Side-chain edits in a minibinder against a Puccinia copper chaperone

The target is the cytochrome c oxidase copper chaperone from Puccinia.

Target sequence: MEAAQTQKVRTPPPEKLKPCCACPETKRVRDDCFLRYGPPDESKESTIKCAELIAAHRACMAQHGFNI

Starting binder sequence: MDEKIKLLFIYSLFDDGSDAEDIKEIILYDYKNGLLKEFKKLLDELSDSDESPEEVRSLIEEFAKKNGKSQEEVDKFMKAYELALEEIRELKQ

Here is the predicted structure of the unmutated complex.
């Protein structure tokens, strides 16, 4: 049943659940890791050390329907 | 450290937001709720700077090249960023 492609069922976004607010904890720990180890494009350390936190935030956002 | 914080902020926004309205809301959330004080302080400073749109655009374009983001995504980010900063300035008034 792939009929939901056009509507996405949820055209109007709920005010309570937006990308800003869906995954605040994973966003915070990811960003804190970046502050600690530097930006991923400048630091191999950040890319390696923060990889799990990046993936966790991406997975959390995906659970709410936000594909990042 | 200001340059690093700017790059980290840009990185987080590109991954979190898919359109200009979402990106604007994310910036406002970071400013109002202050989950990371470094981002709130950064936005406070950027909203007071007439030079920040030019600085941020240069960083975003560089980031976009490294991360495979399109020029359309860069333009959406810049529009959202400037709108968010105007709202922040209004909050400070």
């Amino acid at each position: 049943m792939e009929a939901a492609q056009t509507q996405k069922v949820r055209t109007p976004p709920p005010e309570k659940l937006k990308p800003c607010c869906a995954c605040p904890e994973t966003k915070r720990v990811r960003d804190d890791c970046f502050l600690r180890y530097g930006p991923p494009d400048e630091s191999k350390e950040s890319t390696i050390k923060c990889a799990e936190l990046i993936a966790a935030h991406r997975a959390c956002m995906a659970q709410h329907g936000f594909n990042i | 450290m200001d340059e690093k914080i700017k790059l980290l902020f840009i990185y987080s926004l590109f991954d979190d937001g898919s359109d200009a309205e979402d990106i604007k809301e994310i910036i406002l959330y970071d400013y109002k709720n202050g989950l990371l004080k470094e981002f709130k302080k950064l936005l406070d400073e950027l909203s007071d700077s007439d030079e920040s749109p030019e600085e941020v655009r240069s960083l975003i374009e560089e980031f976009a090249k490294k991360n495979g983001k399109s020029q359309e995504e860069v333009d959406k980010f810049m529009k959202a960023y400037e709108l968010a900063l105007e709202e922040i300035r209004e909050l400070k008034q």

All structures and outcomes are computed predictions, without experimental confirmation.

The first trial changes binder lysine 4 to tryptophan and isoleucine 5 to proline. Applied to the template (the best design so far, here the starting binder), these edits are predicted to disfavor binding. Neither original residue contacts the target steadily, and the variant cannot be placed reliably. Proline may disrupt the first helix.

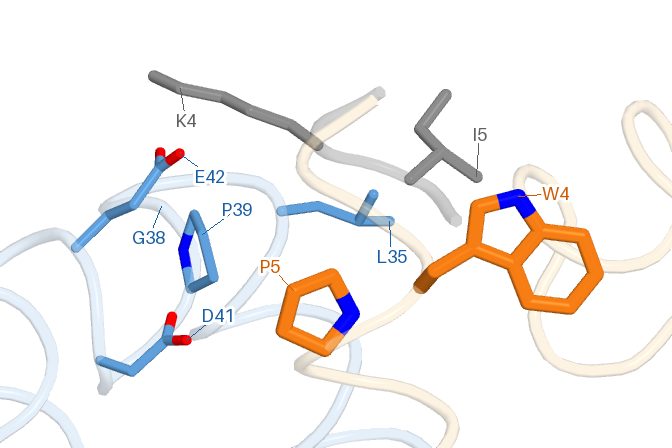
Lysine 4 to tryptophan and isoleucine 5 to proline, overlaid on the earlier pose, with old side chains gray, new ones orange and target residues, including Leu35 and Pro39, blue. Here and below, any dashes link polar atoms that lie close in one sampled model; the text goes by what most predictions agree on, which may be fewer bonds.

Changing aspartate 16 to histidine, leucine 36 to aspartate and phenylalanine 39 to glutamine weakens predicted binding. In the template, Leu36 lies against target Arg28, Asp31, Asp32 and Leu35, binder Phe39 meets target Asp31, and binder Asp16 only grazes the surface. The variant has no dependable pose, but an aspartate at 36 would plausibly be repelled by this acidic patch.

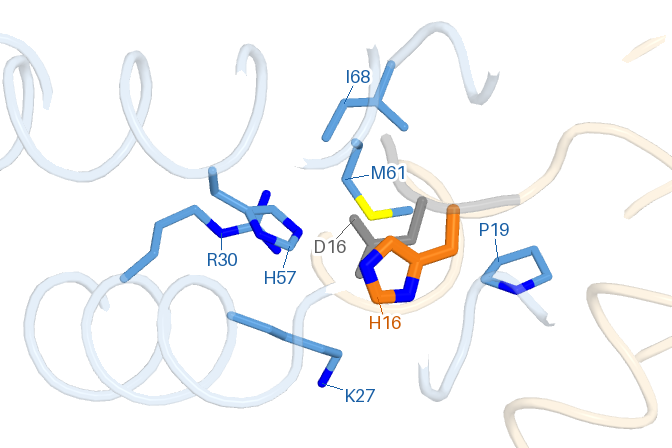
Aspartate 16 to histidine, near target Pro19, Arg30 and Ile68.

With leucine 8 changed to valine and aspartate 15 to glutamine, the binder is predicted to grip the target far more tightly. Leu8 has no stable contact, whereas Val8 nestles against target Phe34, Leu35 and Pro39. Binder Lys4 and Ile5 also engage target Leu35, while Gln15 stays peripheral. The shorter valine may let the first helix settle onto this hydrophobic patch, although neither edit is tested alone. This variant becomes the template.

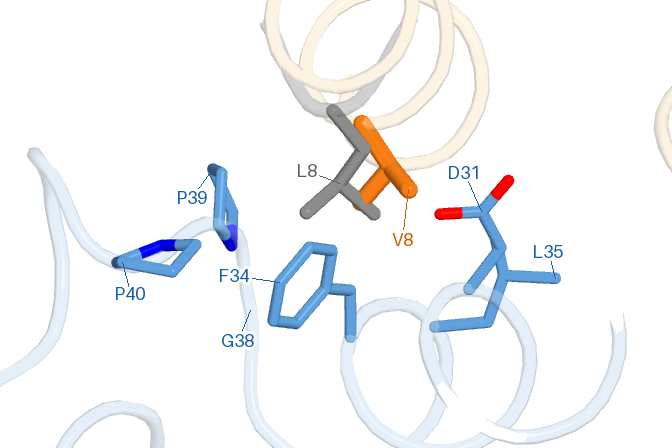
Leucine 8 to valine, near target Phe34, Leu35 and Pro39.

The variant changing binder tyrosine 11 to tryptophan and leucine 35 to serine is expected to bind less strongly. Trp11 keeps the tyrosine's contacts with target Phe34, Pro39, Pro40 and Asp41, but binder positions 29 and 35 both lose target Pro24. Either the bulkier ring or the smaller, polar loop residue could be responsible.

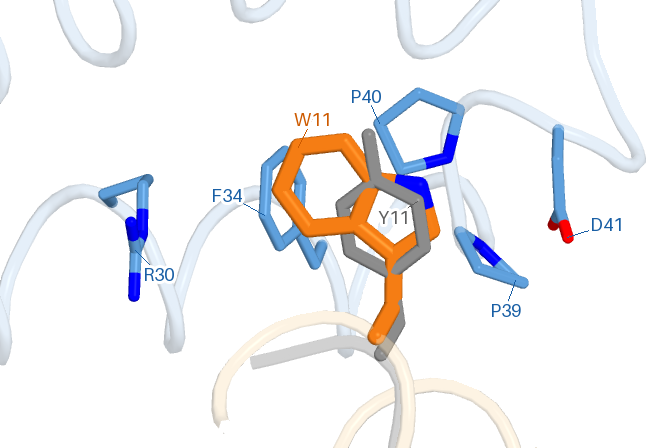
Tyrosine 11 to tryptophan, near target Phe34 and Pro40.

Predicted binding is greatly impaired when binder valine 8 changes to tyrosine and leucine 35 to glutamine. Tyr8 makes no lasting contact, binder Lys4 and Ile5 release target Leu35, and Gln35 keeps target Arg28 but loses Pro24. Tyrosine may be too large for the space valine fills.

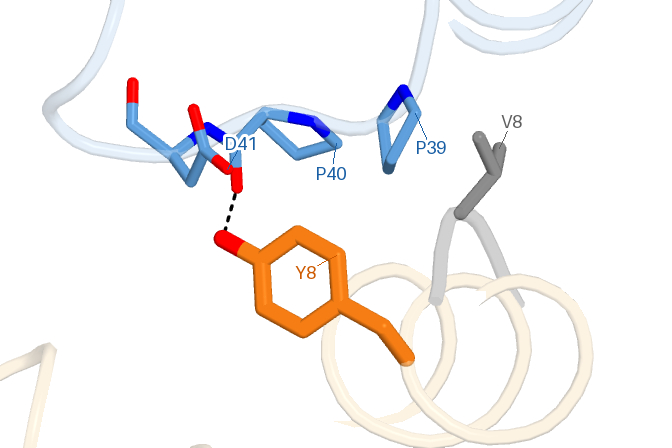
Valine 8 to tyrosine, with the old binder overlaid on the new pose, near target Pro39, Pro40 and Asp41.

The next trial changes leucine 7 to lysine, phenylalanine 63 to tyrosine and leucine 83 to glutamate. Judged against the template, its predicted hold is firmer. Where Leu7 only brushes target Pro39, Lys7 forms a salt bridge with target Glu42. Tyr63 adds a hydrogen bond to target Asp41, binder Lys66 switches from target Glu42 to Asp41, and position 83 stays off the interface. Positive charge and a hydroxyl appear to suit this acidic loop. All three edits are carried forward.

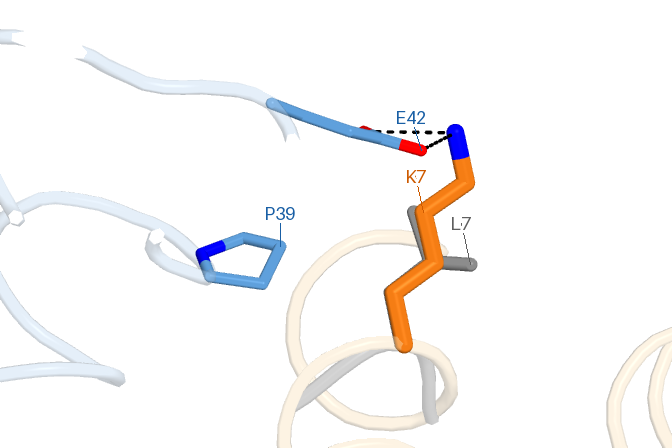
Leucine 7 to lysine, near target Pro39 and Glu42.

Applied to this template, serine 12 to alanine with tyrosine 29 to glutamate is predicted to be binding-neutral, and is not kept. Position 12 remains marginal. Tyr29 rests on target Cys21 and Pro24 and Glu29 on target Cys20 and Cys21, possibly an even exchange.

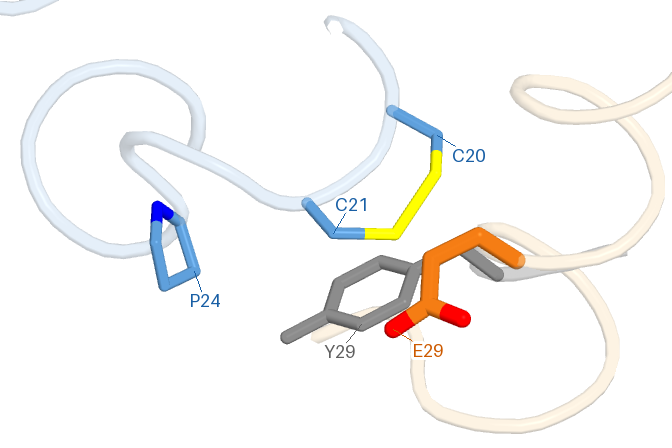
Tyrosine 29 to glutamate, near target Cys20, Cys21 and Pro24.

Changing aspartate 30 to glutamate and phenylalanine 39 to glycine greatly weakens modelled binding. Glu30 keeps the charge but loses the salt bridge to target Lys27, which pairs with binder Asp16 instead. Glycine removes the ring covering target Asp31 and Leu35 and may loosen the third helix; nearby, binder Leu36 loses target Arg28 and Asp32.

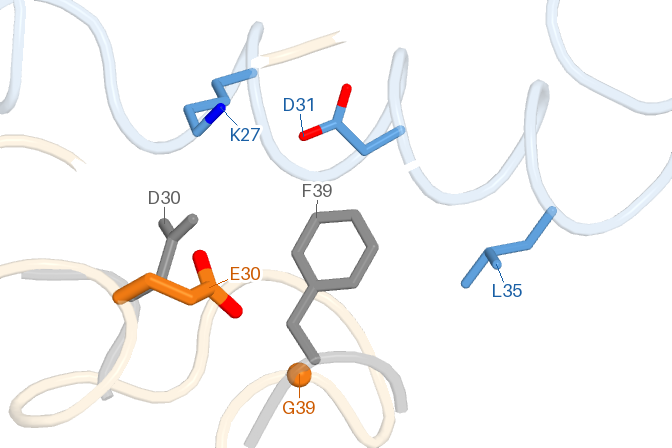
Phenylalanine 39 to glycine and aspartate 30 to glutamate, near target Lys27, Asp31 and Leu35.

With tyrosine 11 changed to phenylalanine and glutamate 38 to aspartate, the binder is predicted to grip about as tightly, and the template stands. Phe11 retains the tyrosine's contacts, suggesting that the hydroxyl is dispensable. Asp38 largely withdraws from target Leu35 but also escapes the like charge of target Asp32.

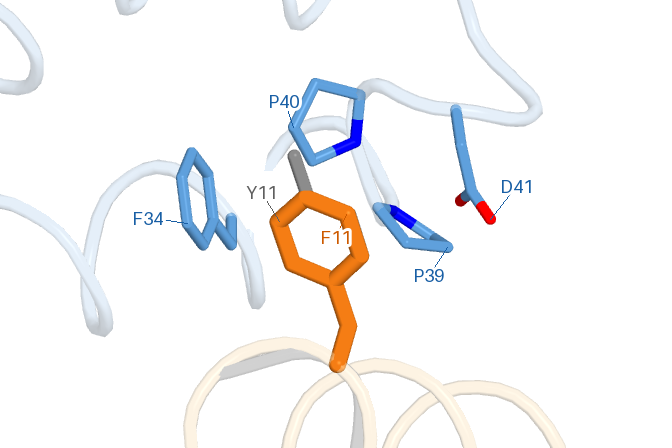
Tyrosine 11 to phenylalanine, near target Phe34, Pro39 and Asp41.

The variant changing isoleucine 5 to phenylalanine, tyrosine 11 to leucine and leucine 36 to lysine is expected to bind far less strongly. Position 5 still meets target Leu35, but Leu11 keeps only target Pro40. Lys36 trades broad packing for a salt bridge with target Asp32, while binder Asp30 loses its bridge to target Lys27. The new charge pair apparently cannot offset these losses.

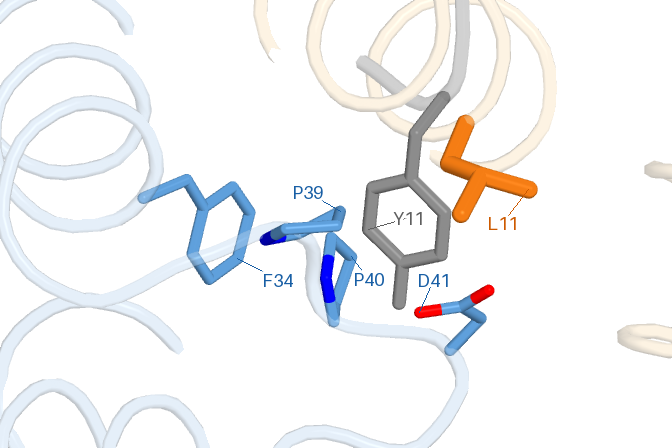
Tyrosine 11 to leucine, near target Phe34, Pro39 and Pro40.

Computed binding is greatly impaired by changing aspartate 16 to methionine and phenylalanine 39 to glutamine. In this template, Asp16 forms a salt bridge with target Arg30 and a hydrogen bond with target His57; Met16 instead leans on target Lys27, His57 and Met61. Gln39 loses target Asp31, and binder Tyr63 and Lys66 release target Asp41. Both the lost charge and the lost ring may contribute.

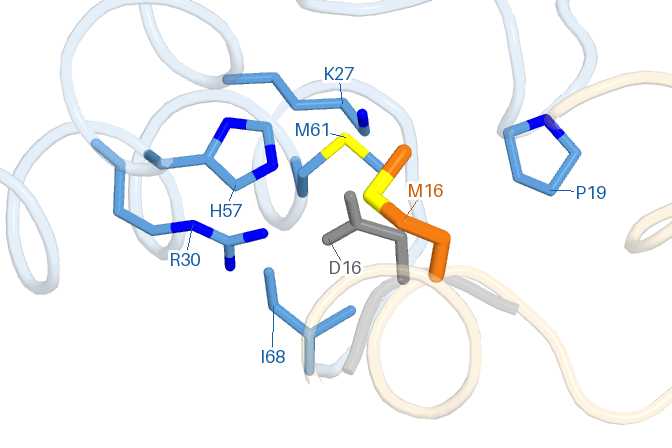
Aspartate 16 to methionine, near target Arg30, His57 and Met61.

Another trial changes tyrosine 11 to leucine, tyrosine 29 to phenylalanine and glutamate 38 to leucine. Against the template, its predicted hold is far looser. Leu11 again reaches only target Pro40, Phe29 sits on target Cys20 and Cys21, and Leu38 scarcely meets target Leu35. The recurring loss at position 11 suggests that leucine cannot span the surface a flat ring covers.

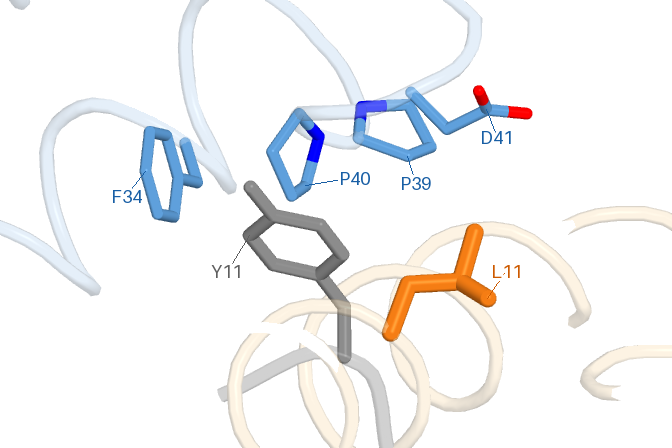
Tyrosine 11 to leucine, beside target Phe34, Pro40 and Asp41.

Applied to the template, tyrosine 11 to methionine, aspartate 22 to isoleucine and leucine 36 to histidine strongly disfavor predicted binding. Met11 loses target Asp41, position 22 stays on target Pro19, and His36 adds a hydrogen bond to the backbone of target Arg28. Binder Tyr29 and Leu35 both leave target Pro24. These mixed changes do not readily explain so large a drop.

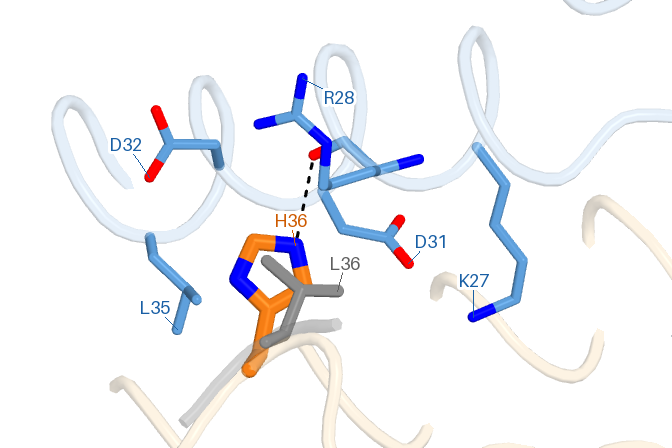
Leucine 36 to histidine, near target Arg28, Asp31 and Asp32.

Changing lysine 4 to tyrosine and tyrosine 11 to isoleucine greatly weakens predicted binding. Tyr4 keeps the lysine's hydrogen bond to the backbone of target Leu35, adds another to target Gly38 and packs more widely. Ile11, however, loses target Phe34 and Asp41, again pointing to the missing ring as a likely cause.

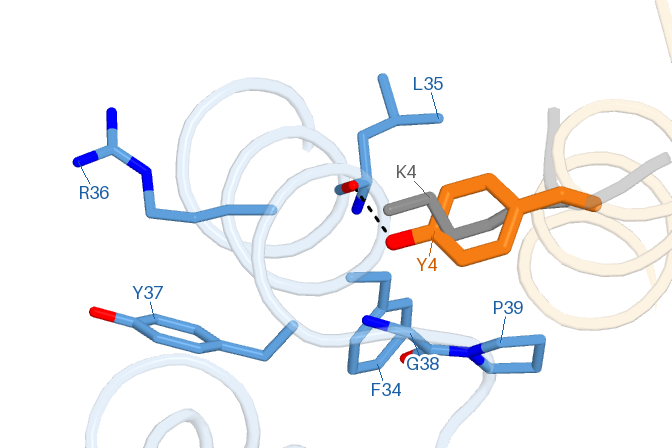
Lysine 4 to tyrosine, near target Leu35, Gly38 and Pro39.

With glutamate 25 changed to aspartate and phenylalanine 39 to tyrosine, the binder is predicted to grip more tightly. Asp25 stays on target Cys20 and gains a salt bridge with target Lys18. Tyr39 gives up target Leu35 but remains against target Asp31 and now hydrogen-bonds to it. Either new polar contact could account for the gain, and both edits enter the template.

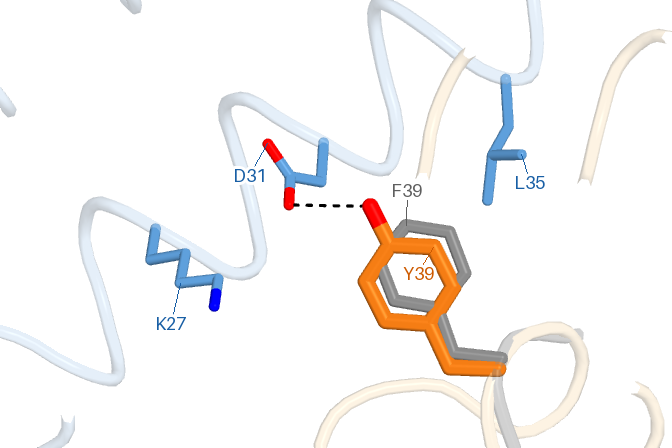
Phenylalanine 39 to tyrosine, near target Lys27, Asp31 and Leu35.

The variant changing lysine 6 to leucine and lysine 66 to arginine is expected to bind about as strongly, and is not adopted. Neither residue at position 6 engages the target consistently, and Arg66 preserves the salt bridge to target Asp41, so either positive side chain seems to serve.

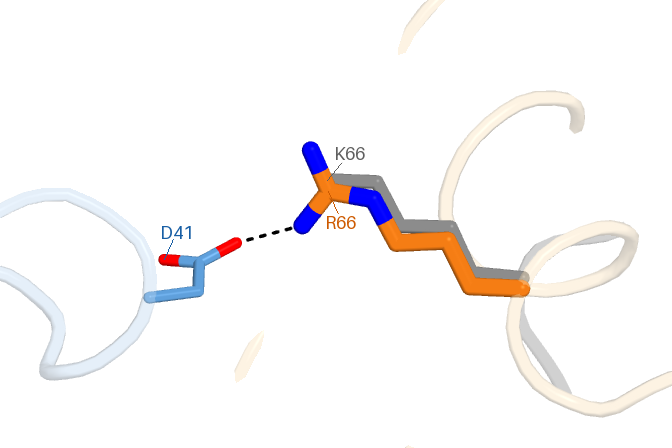
Lysine 66 to arginine, near target Asp41.

The best design carries Lys7, Val8, Gln15, Asp25, Tyr39, Tyr63 and Glu83, and is predicted to bind far better than the starting binder.

Final binder sequence: MDEKIKKVFIYSLFQDGSDAEDIKDIILYDYKNGLLKEYKKLLDELSDSDESPEEVRSLIEEYAKKNGKSQEEVDKFMKAYEEALEEIRELKQ

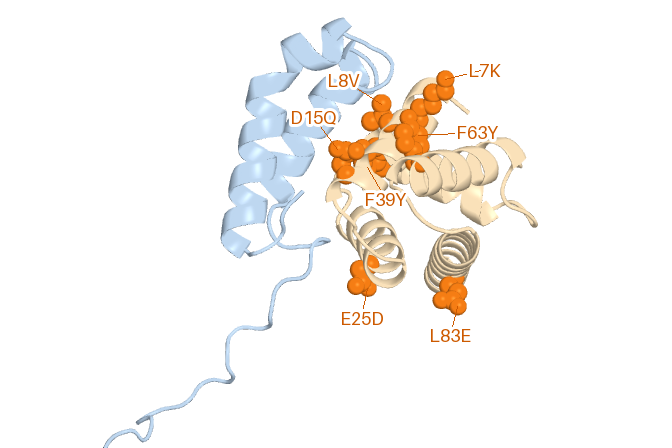
The final complex, with the target pale blue, the binder pale orange and side chains that differ from the start as orange spheres.

The predictions favor a binder that covers target Phe34, Leu35, Pro39 and Pro40 with a compact valine at position 8 and tyrosine or phenylalanine at 11. Along the target helix from Pro24 to Asp31, they favor leucines at binder positions 35 and 36 and a ring at 39, preferably tyrosine. Complementary polar groups surround this packing: binder Lys7, Tyr63 and a positive residue at 66 face target Glu42 and Asp41, while binder aspartates 16, 25 and 30 pair with target Arg30, Lys18 and Lys27, respectively.

The predictions disfavor proline in the binder's first helix, a bulky residue at 8, a nonaromatic residue at 11 or 39, and polar replacements at 35 or 36. Because every trial combines edits, each preference for a single position remains an inference.